User: What is the target, and where does the binder sit on it? These are the sequences.

Target: MSSTLDTNKSSNTCETNALECEKVSTTPALRMRPRVDIMEQEDRYLLKVDLPGVHKDDLDVTLEKETLSLKGVARFDLPEGFRVVSGCGSDRCYERTFRISDEIDREGITVEMKNGVAWLDLPKSAMAQKTKLTVK

Starting minibinder: QLMRLPNYRIESEEKIFESKDIIKYRILAVDKKHPDAVLIYYAELDKKKKVIYLIDNFGDKFEKQL

Folding the sequences together gives this model.
């Protein structure tokens, strides 16, 4: 039996003896990268971010300089009568960053949560959009 | 009803596979206070062993003996 198997039991054995789960007291949230789909349209980018179990009140989206940061917490909820047999039984913290260019109209950025998905709408600035020039 | 959660209500339990010994379900749970928060569970009912196996959105696995 390799030491890797012994040291890598965390995905299966994070104090999951099916006794009393200490999810309330001290378990730190596990970091996760959310799945992201990026869709470009003529006048904007749309980002679809999968955030299962995250309330909109627990979603933090900030823009600092060129970095758009997203952080959301999904609280662990133990199904009644079940025991955990694999996994840590802990809250999840989704974290993802995006570098945005000056082509994005920062003041037009919006975020909406619906059905476990955060939709980020990143409109292109007027300077970044194509302009049809008149030929004289 | 296959499962109950303290903070989520079960919106649906859709059978996705059924055989002589096994039924598999896709379960949609919606937060009782915040319906924009949604979880999906996959359940397997083993009729011979009388056990329900669950996997949540995060890959955690659970069991309940019937």
């Amino acid at each position: 039996m390799s030491s890797t198997l012994d040291t890598n039991k965390s995905s299966n054995t994070c104090e999951t003896n099916a006794l009393e789960c200490e999810k309330v007291s001290t378990t730190p949230a596990l970091r996760m990268r959310p799945r992201v789909d990026i869709m470009e349209q003529e006048d904007r980018y749309l980002l679809k971010v999968d955030l299962p179990g995250v309330h909109k009140d627990d979603l933090d989206v900030t823009l600092e300089k060129e970095t758009l940061s997203l952080k959301g917490v999904a609280r662990f909820d133990l199904p009644e009568g079940f025991r955990v047999v694999s996994g840590c039984g802990s809250d999840r913290c989704y974290e993802r960053t995006f570098r945005i260019s000056d082509e994005i109209d920062r003041e037009g950025i919006t975020v909406e949560m619906k059905n476990g998905v955060a939709w980020l709408d990143l409109p292109k600035s007027a300077m970044a959009q194509k302009t049809k020039l008149t030929v004289k | 009803q296959l499962m109950r959660l303290p903070n989520y209500r079960i919106e649906s339990e859709e059978k996705i596979f059924e055989s002589k010994d096994i039924i598999k379900y896709r379960i949609l749970a919606v937060d009782k206070k915040h319906p924009d928060a949604v979880l999906i569970y996959y359940a397997e009912l083993d009729k011979k062993k009388k056990v329900i196996y669950l996997i949540d959105n995060f890959g955690d696995k659970f069991e309940k003996q019937l």

Advisor: The target is spore protein SP21 from Thalassoglobus, possibly a single domain of it. The site centres on its Arg83 to Ser86 strand, which pairs with the binder's fifth strand, and the preceding loop, which presents Asp77, Pro79 and Phe82. Another target loop, Pro52 to Lys56, forms a second patch. All structures and binding outcomes here are computed predictions, with nothing measured experimentally.

User: Call the best design so far the template. What does N7M do in the first round?

Advisor: The binder's loop residue Asn7 rests against target Asp77 and hydrogen-bonds to it. Computed binding is essentially unchanged. Methionine keeps the backbone bond and reaches target Arg75, while binder Tyr8 gains a bond to Asp77, perhaps offsetting the lost side-chain bond. The template stays.

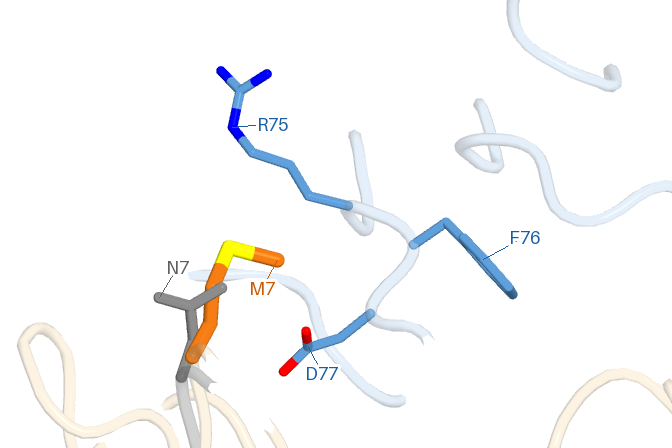
N7M near target Arg75, Phe76 and Asp77, with the old side chain gray, the new one orange and target residues blue. Each close-up shows one of several predicted models, with close polar atoms joined by dashes; a bond that most other predictions lack is treated as absent in the text.

User: What about K61D with E63Y?

Advisor: Both lie in the binder's fifth strand. Lys61 makes backbone hydrogen bonds with target Val85 and Ser86, and Glu63 has a backbone bond and a salt bridge with target Arg83. The pair comes out far behind in the prediction, with no reliable placement. Losing the salt bridge may contribute, but neither mutation is tested alone.

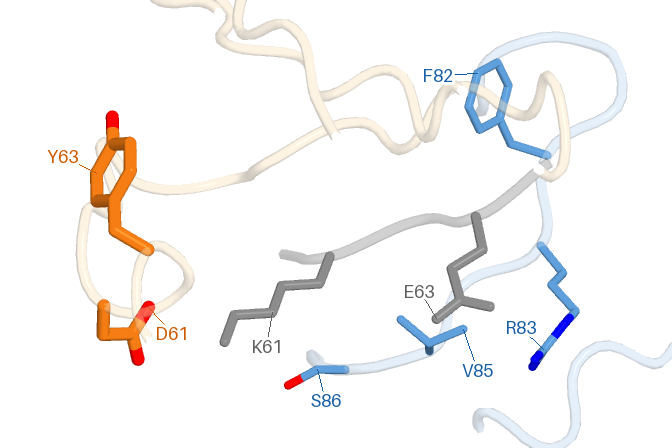
K61D and E63Y overlaid on the template's pose, beside target Arg83, Val85 and Ser86.

User: And A37S?

Advisor: Ala37, in a binder loop, leans on target His55. The prediction stays about level, so alanine remains. Serine trades that contact for a hydrogen bond to the backbone of target Gly53, apparently an even exchange.

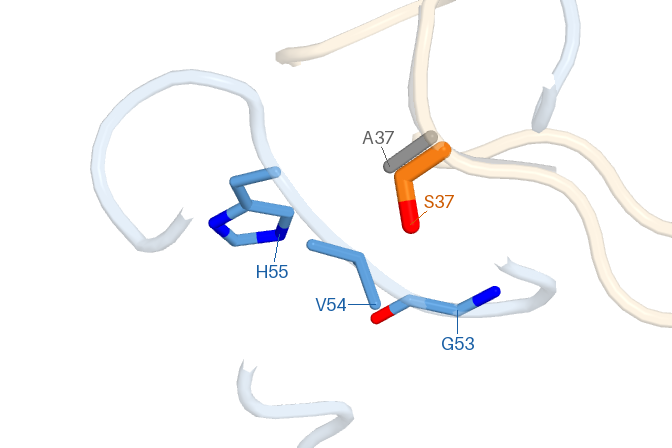
A37S with target Gly53, Val54 and His55.

User: How do L5G and E63Y fare together?

Advisor: The binder's loop residue Leu5 lies against target Asp77 and Pro79, and Glu63 pairs with target Arg83. Computed binding goes down sharply, leaving the binder's position uncertain. E63Y is now common to two large losses, which makes it suspect, though glycine also removes a packing side chain and may loosen the loop.

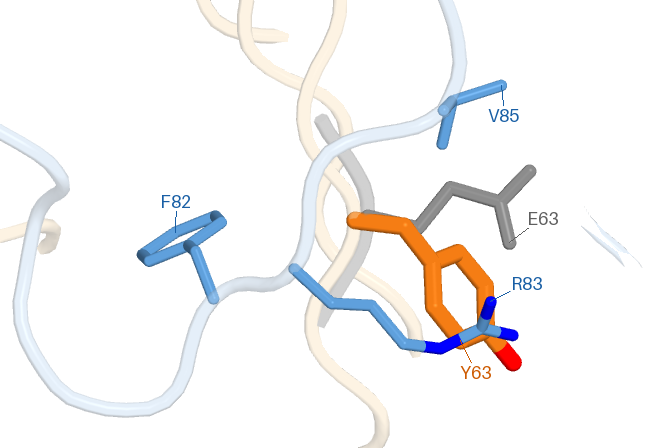
E63Y with target Phe82, Arg83 and Val85.

User: What happens with L2I?

Advisor: Leu2, in the binder's opening loop, only grazes target Phe82. The variant comes out roughly even and is not kept. Isoleucine is just as peripheral, which probably explains why.

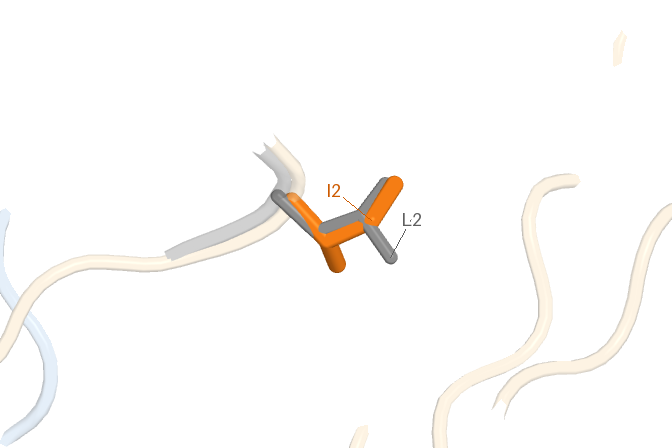
L2I, with no target residue near enough to draw.

User: And A37I?

Advisor: This again replaces the binder alanine that touches target His55. It comes out behind in the prediction. Isoleucine only brushes target Val54, and binder Asp36 and Val38 lose their hydrogen bonds to the backbone of target Lys56 and Gly53. Since serine is tolerated, the likely problem is bulk pushing the chains apart.

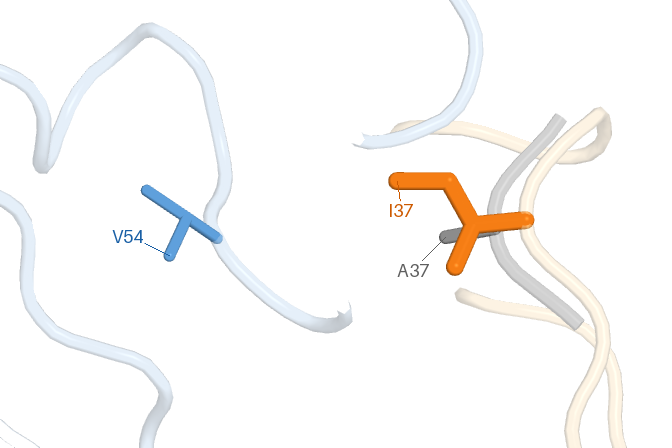
A37I near target Val54, with the old binder overlaid on the new pose.

User: What does F62E do?

Advisor: Phe62, in the binder's fifth strand, nestles among target Phe76, Leu78, Pro79, Phe82, Arg83 and Val84. Computed binding goes down steeply, and no dependable complex emerges. Burying a charge in this largely hydrophobic patch is probably costly.

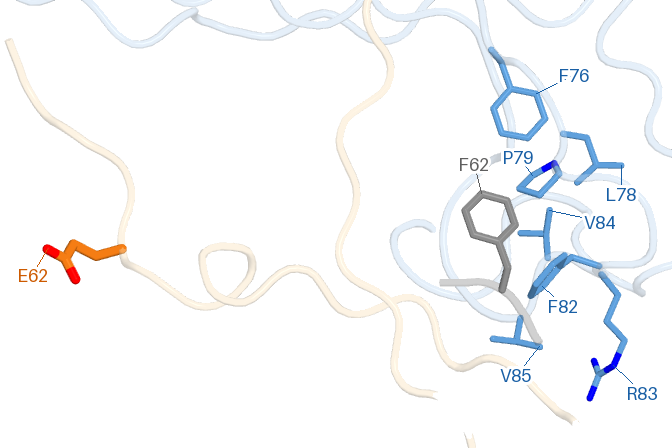
F62E overlaid on the template's pose, among target Phe76, Leu78, Phe82 and Val84.

User: How about Y41H with N57D?

Advisor: Tyr41, in the binder's third strand, skims target Asp77 and Pro79, while the loop residue Asn57 touches target Pro52. The pair comes out ahead in the prediction and becomes the template. His41 has no lasting target contact, and Asp57 still touches Pro52. Elsewhere, binder Asp36 gains a hydrogen bond to target His55 but loses one to Gly116, and binder Ala37 meets target Gly53. That loop may sit better, though neither mutation can be credited separately.

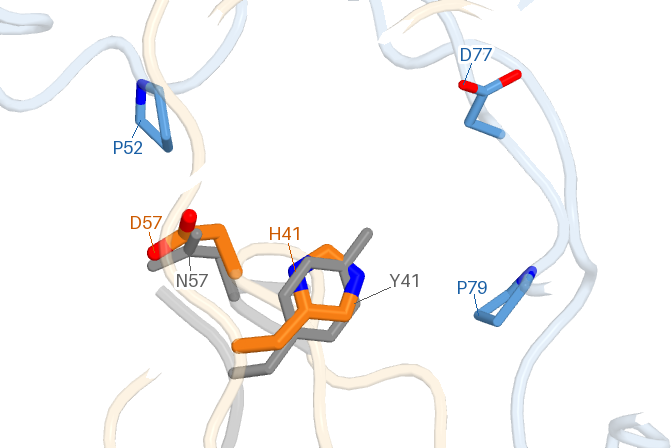
Y41H and N57D with target Pro52, Asp77 and Pro79.

User: What comes of L2I with F62Y?

Advisor: Binder Leu2 hardly reaches target Phe82, while Phe62 fills the hydrophobic patch. Computed binding holds about steady, and the template stands. Both new residues keep the old contacts, and binder Asp60 now touches target Gly87. The patch seems to accept either aromatic ring.

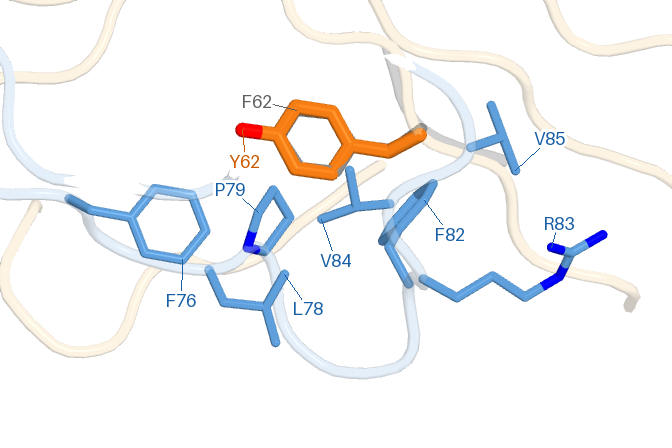
F62Y among target Phe76, Leu78, Phe82 and Val84.

User: And F62L?

Advisor: The binder's ring spans that patch from target Phe76 to Val84. With leucine, computed binding goes up, and the mutation joins the template. Leu62 touches only target Phe82, Arg83 and Val84, while binder Phe58 leaves target Met32 and meets Phe76. A smaller hydrophobic side chain may let its neighbours settle better.

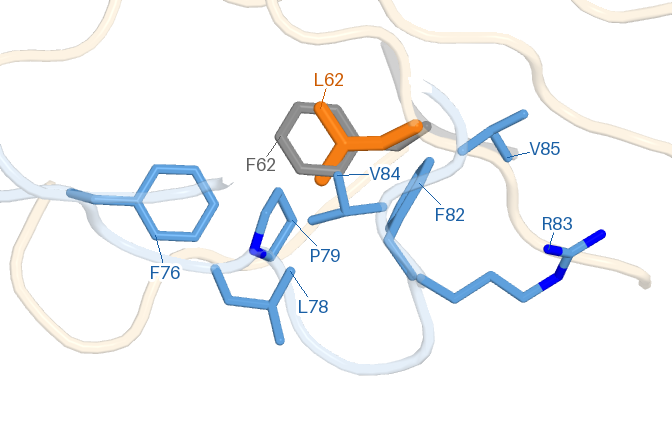
F62L with target Phe76, Phe82, Arg83 and Val84.

User: What does a round with R4Y show?

Advisor: The binder's loop residue Arg4 holds target Glu80 through packing, a backbone hydrogen bond and a salt bridge. The prediction hardly moves, so arginine stays. Tyrosine keeps everything except the salt bridge, suggesting that this charge pair adds little.

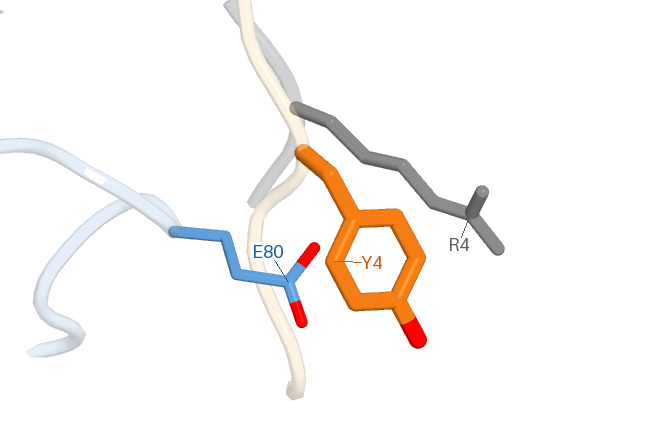
R4Y beside target Glu80.

User: What about L39F?

Advisor: Leu39, in the binder's third strand, covers target Pro52 and Gly53. Phenylalanine comes out behind in the prediction. It touches the same residues, but binder Phe58 loses contact with Pro52, and binder Asp36 stops packing against target Lys56. The ring may crowd this patch, outweighing new contacts at target Pro79.

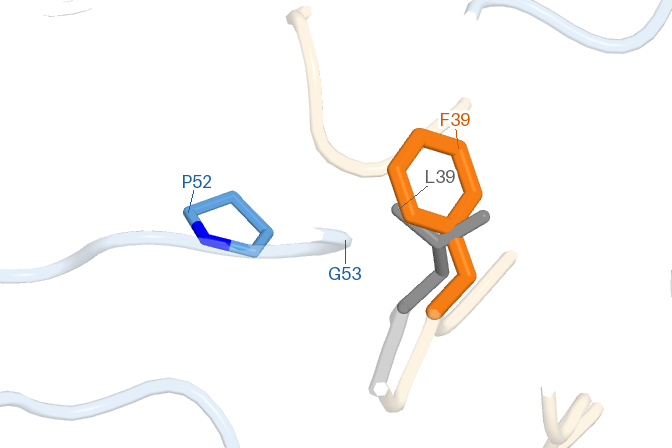
L39F against target Pro52 and Gly53.

User: And L62A?

Advisor: Binder Leu62 sits against target Phe82, Arg83 and Val84. Computed binding goes down. Alanine reaches only Phe82, so it is probably too short to fill the hydrophobic patch.

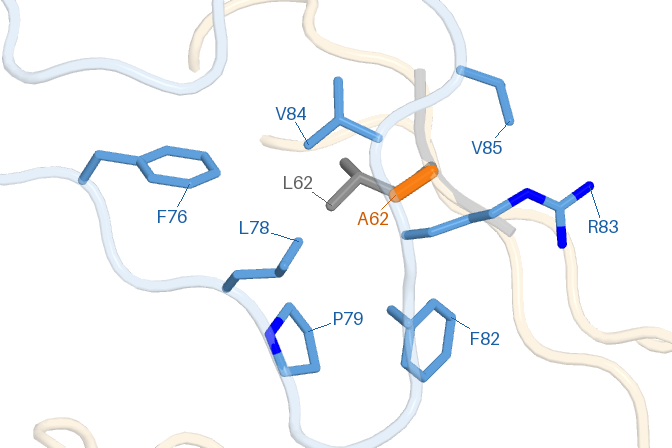
L62A with target Phe82, Arg83 and Val84.

User: How does K61H do?

Advisor: Binder Lys61 bonds through its backbone to target Val85 and Ser86 and rests on Ser86. The two designs are about tied in the prediction, and lysine stays. Histidine preserves these contacts, plausibly because they depend mostly on the backbone.

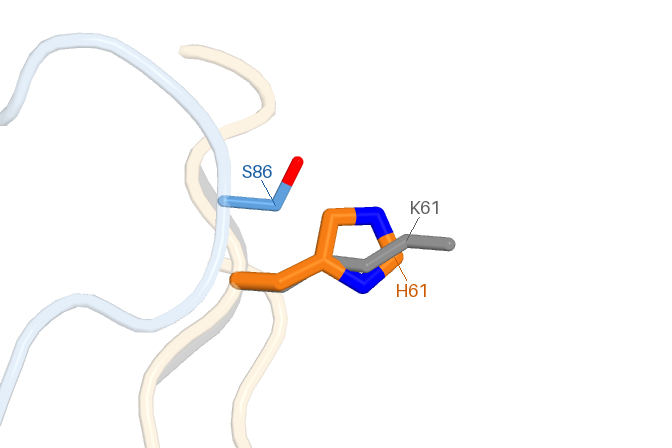
K61H beside target Ser86.

User: And K61L?

Advisor: The same lysine, paired with target Val85 and Ser86, is replaced. This variant comes out far behind in the prediction and cannot be placed with confidence. The contacts don't explain it, since leucine could make the same backbone bonds. The position may prefer a polar side chain able to carry positive charge, which would also fit the loss in the round with K61D.

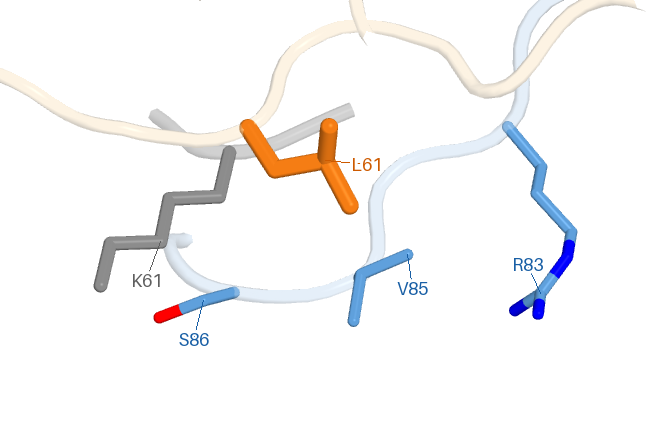
K61L overlaid on the template's pose, near target Arg83, Val85 and Ser86.

User: What does D36E do?

Advisor: The binder's loop residue Asp36 touches target His55 and Lys56, hydrogen-bonding to the former and to the latter's backbone. Computed binding goes up, making this the template. Glu36 keeps Lys56, reaches target Met113 and restores the backbone bond to Gly116, while binder Asp31 now bonds to His55. The longer side chain may bridge the two target segments better, although binder His34 and Ala37 give up interactions with His55, and Arg4 loses its salt bridge.

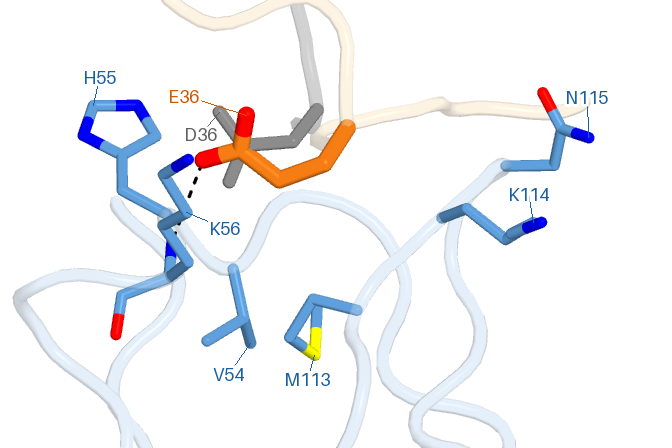
D36E with target His55, Lys56 and Met113.

User: Which design is best overall, and what does this target want?

Advisor: The best carries D36E, Y41H, N57D and F62L. It comes out far ahead of the start in the prediction, with a confidently modelled interface.

Its sequence is: QLMRLPNYRIESEEKIFESKDIIKYRILAVDKKHPEAVLIHYAELDKKKKVIYLIDDFGDKLEKQL

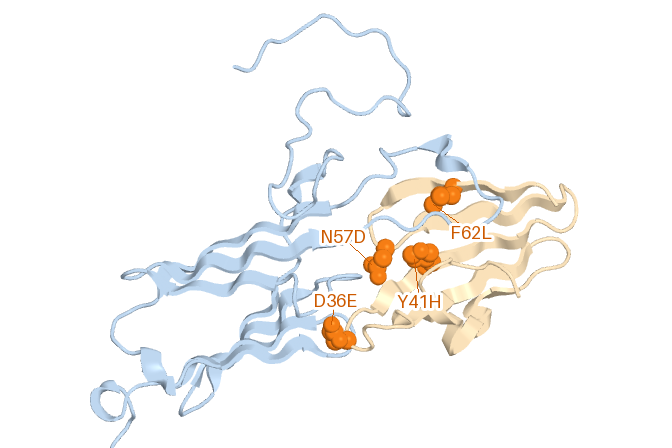
The final complex, with the target pale blue, the binder pale orange and the mutated side chains as orange spheres.

The predictions favor a binder strand, Lys61 to Glu63, paired with target Arg83 to Ser86. Binder position 62 needs a substantial hydrophobic side chain: leucine does best, aromatic rings are tolerated, alanine trails leucine, and glutamate is strongly disfavored. Position 61 suits lysine or histidine rather than leucine. Glu63 looks worth keeping opposite target Arg83, though it is only changed alongside other mutations.

Near the target's Pro52 to Lys56 loop, they favor glutamate at binder position 36, a small residue at 37 and leucine at 39, with extra bulk best avoided at the latter two. His41 and Asp57 are supported only as a pair. Binder Phe58, Ile52 and Leu54 supply further hydrophobic packing but are untested. The binder's opening loop lines target Asp77 to Phe82, and its positions 2, 4 and 7 accept the mutations tried without predicted gain.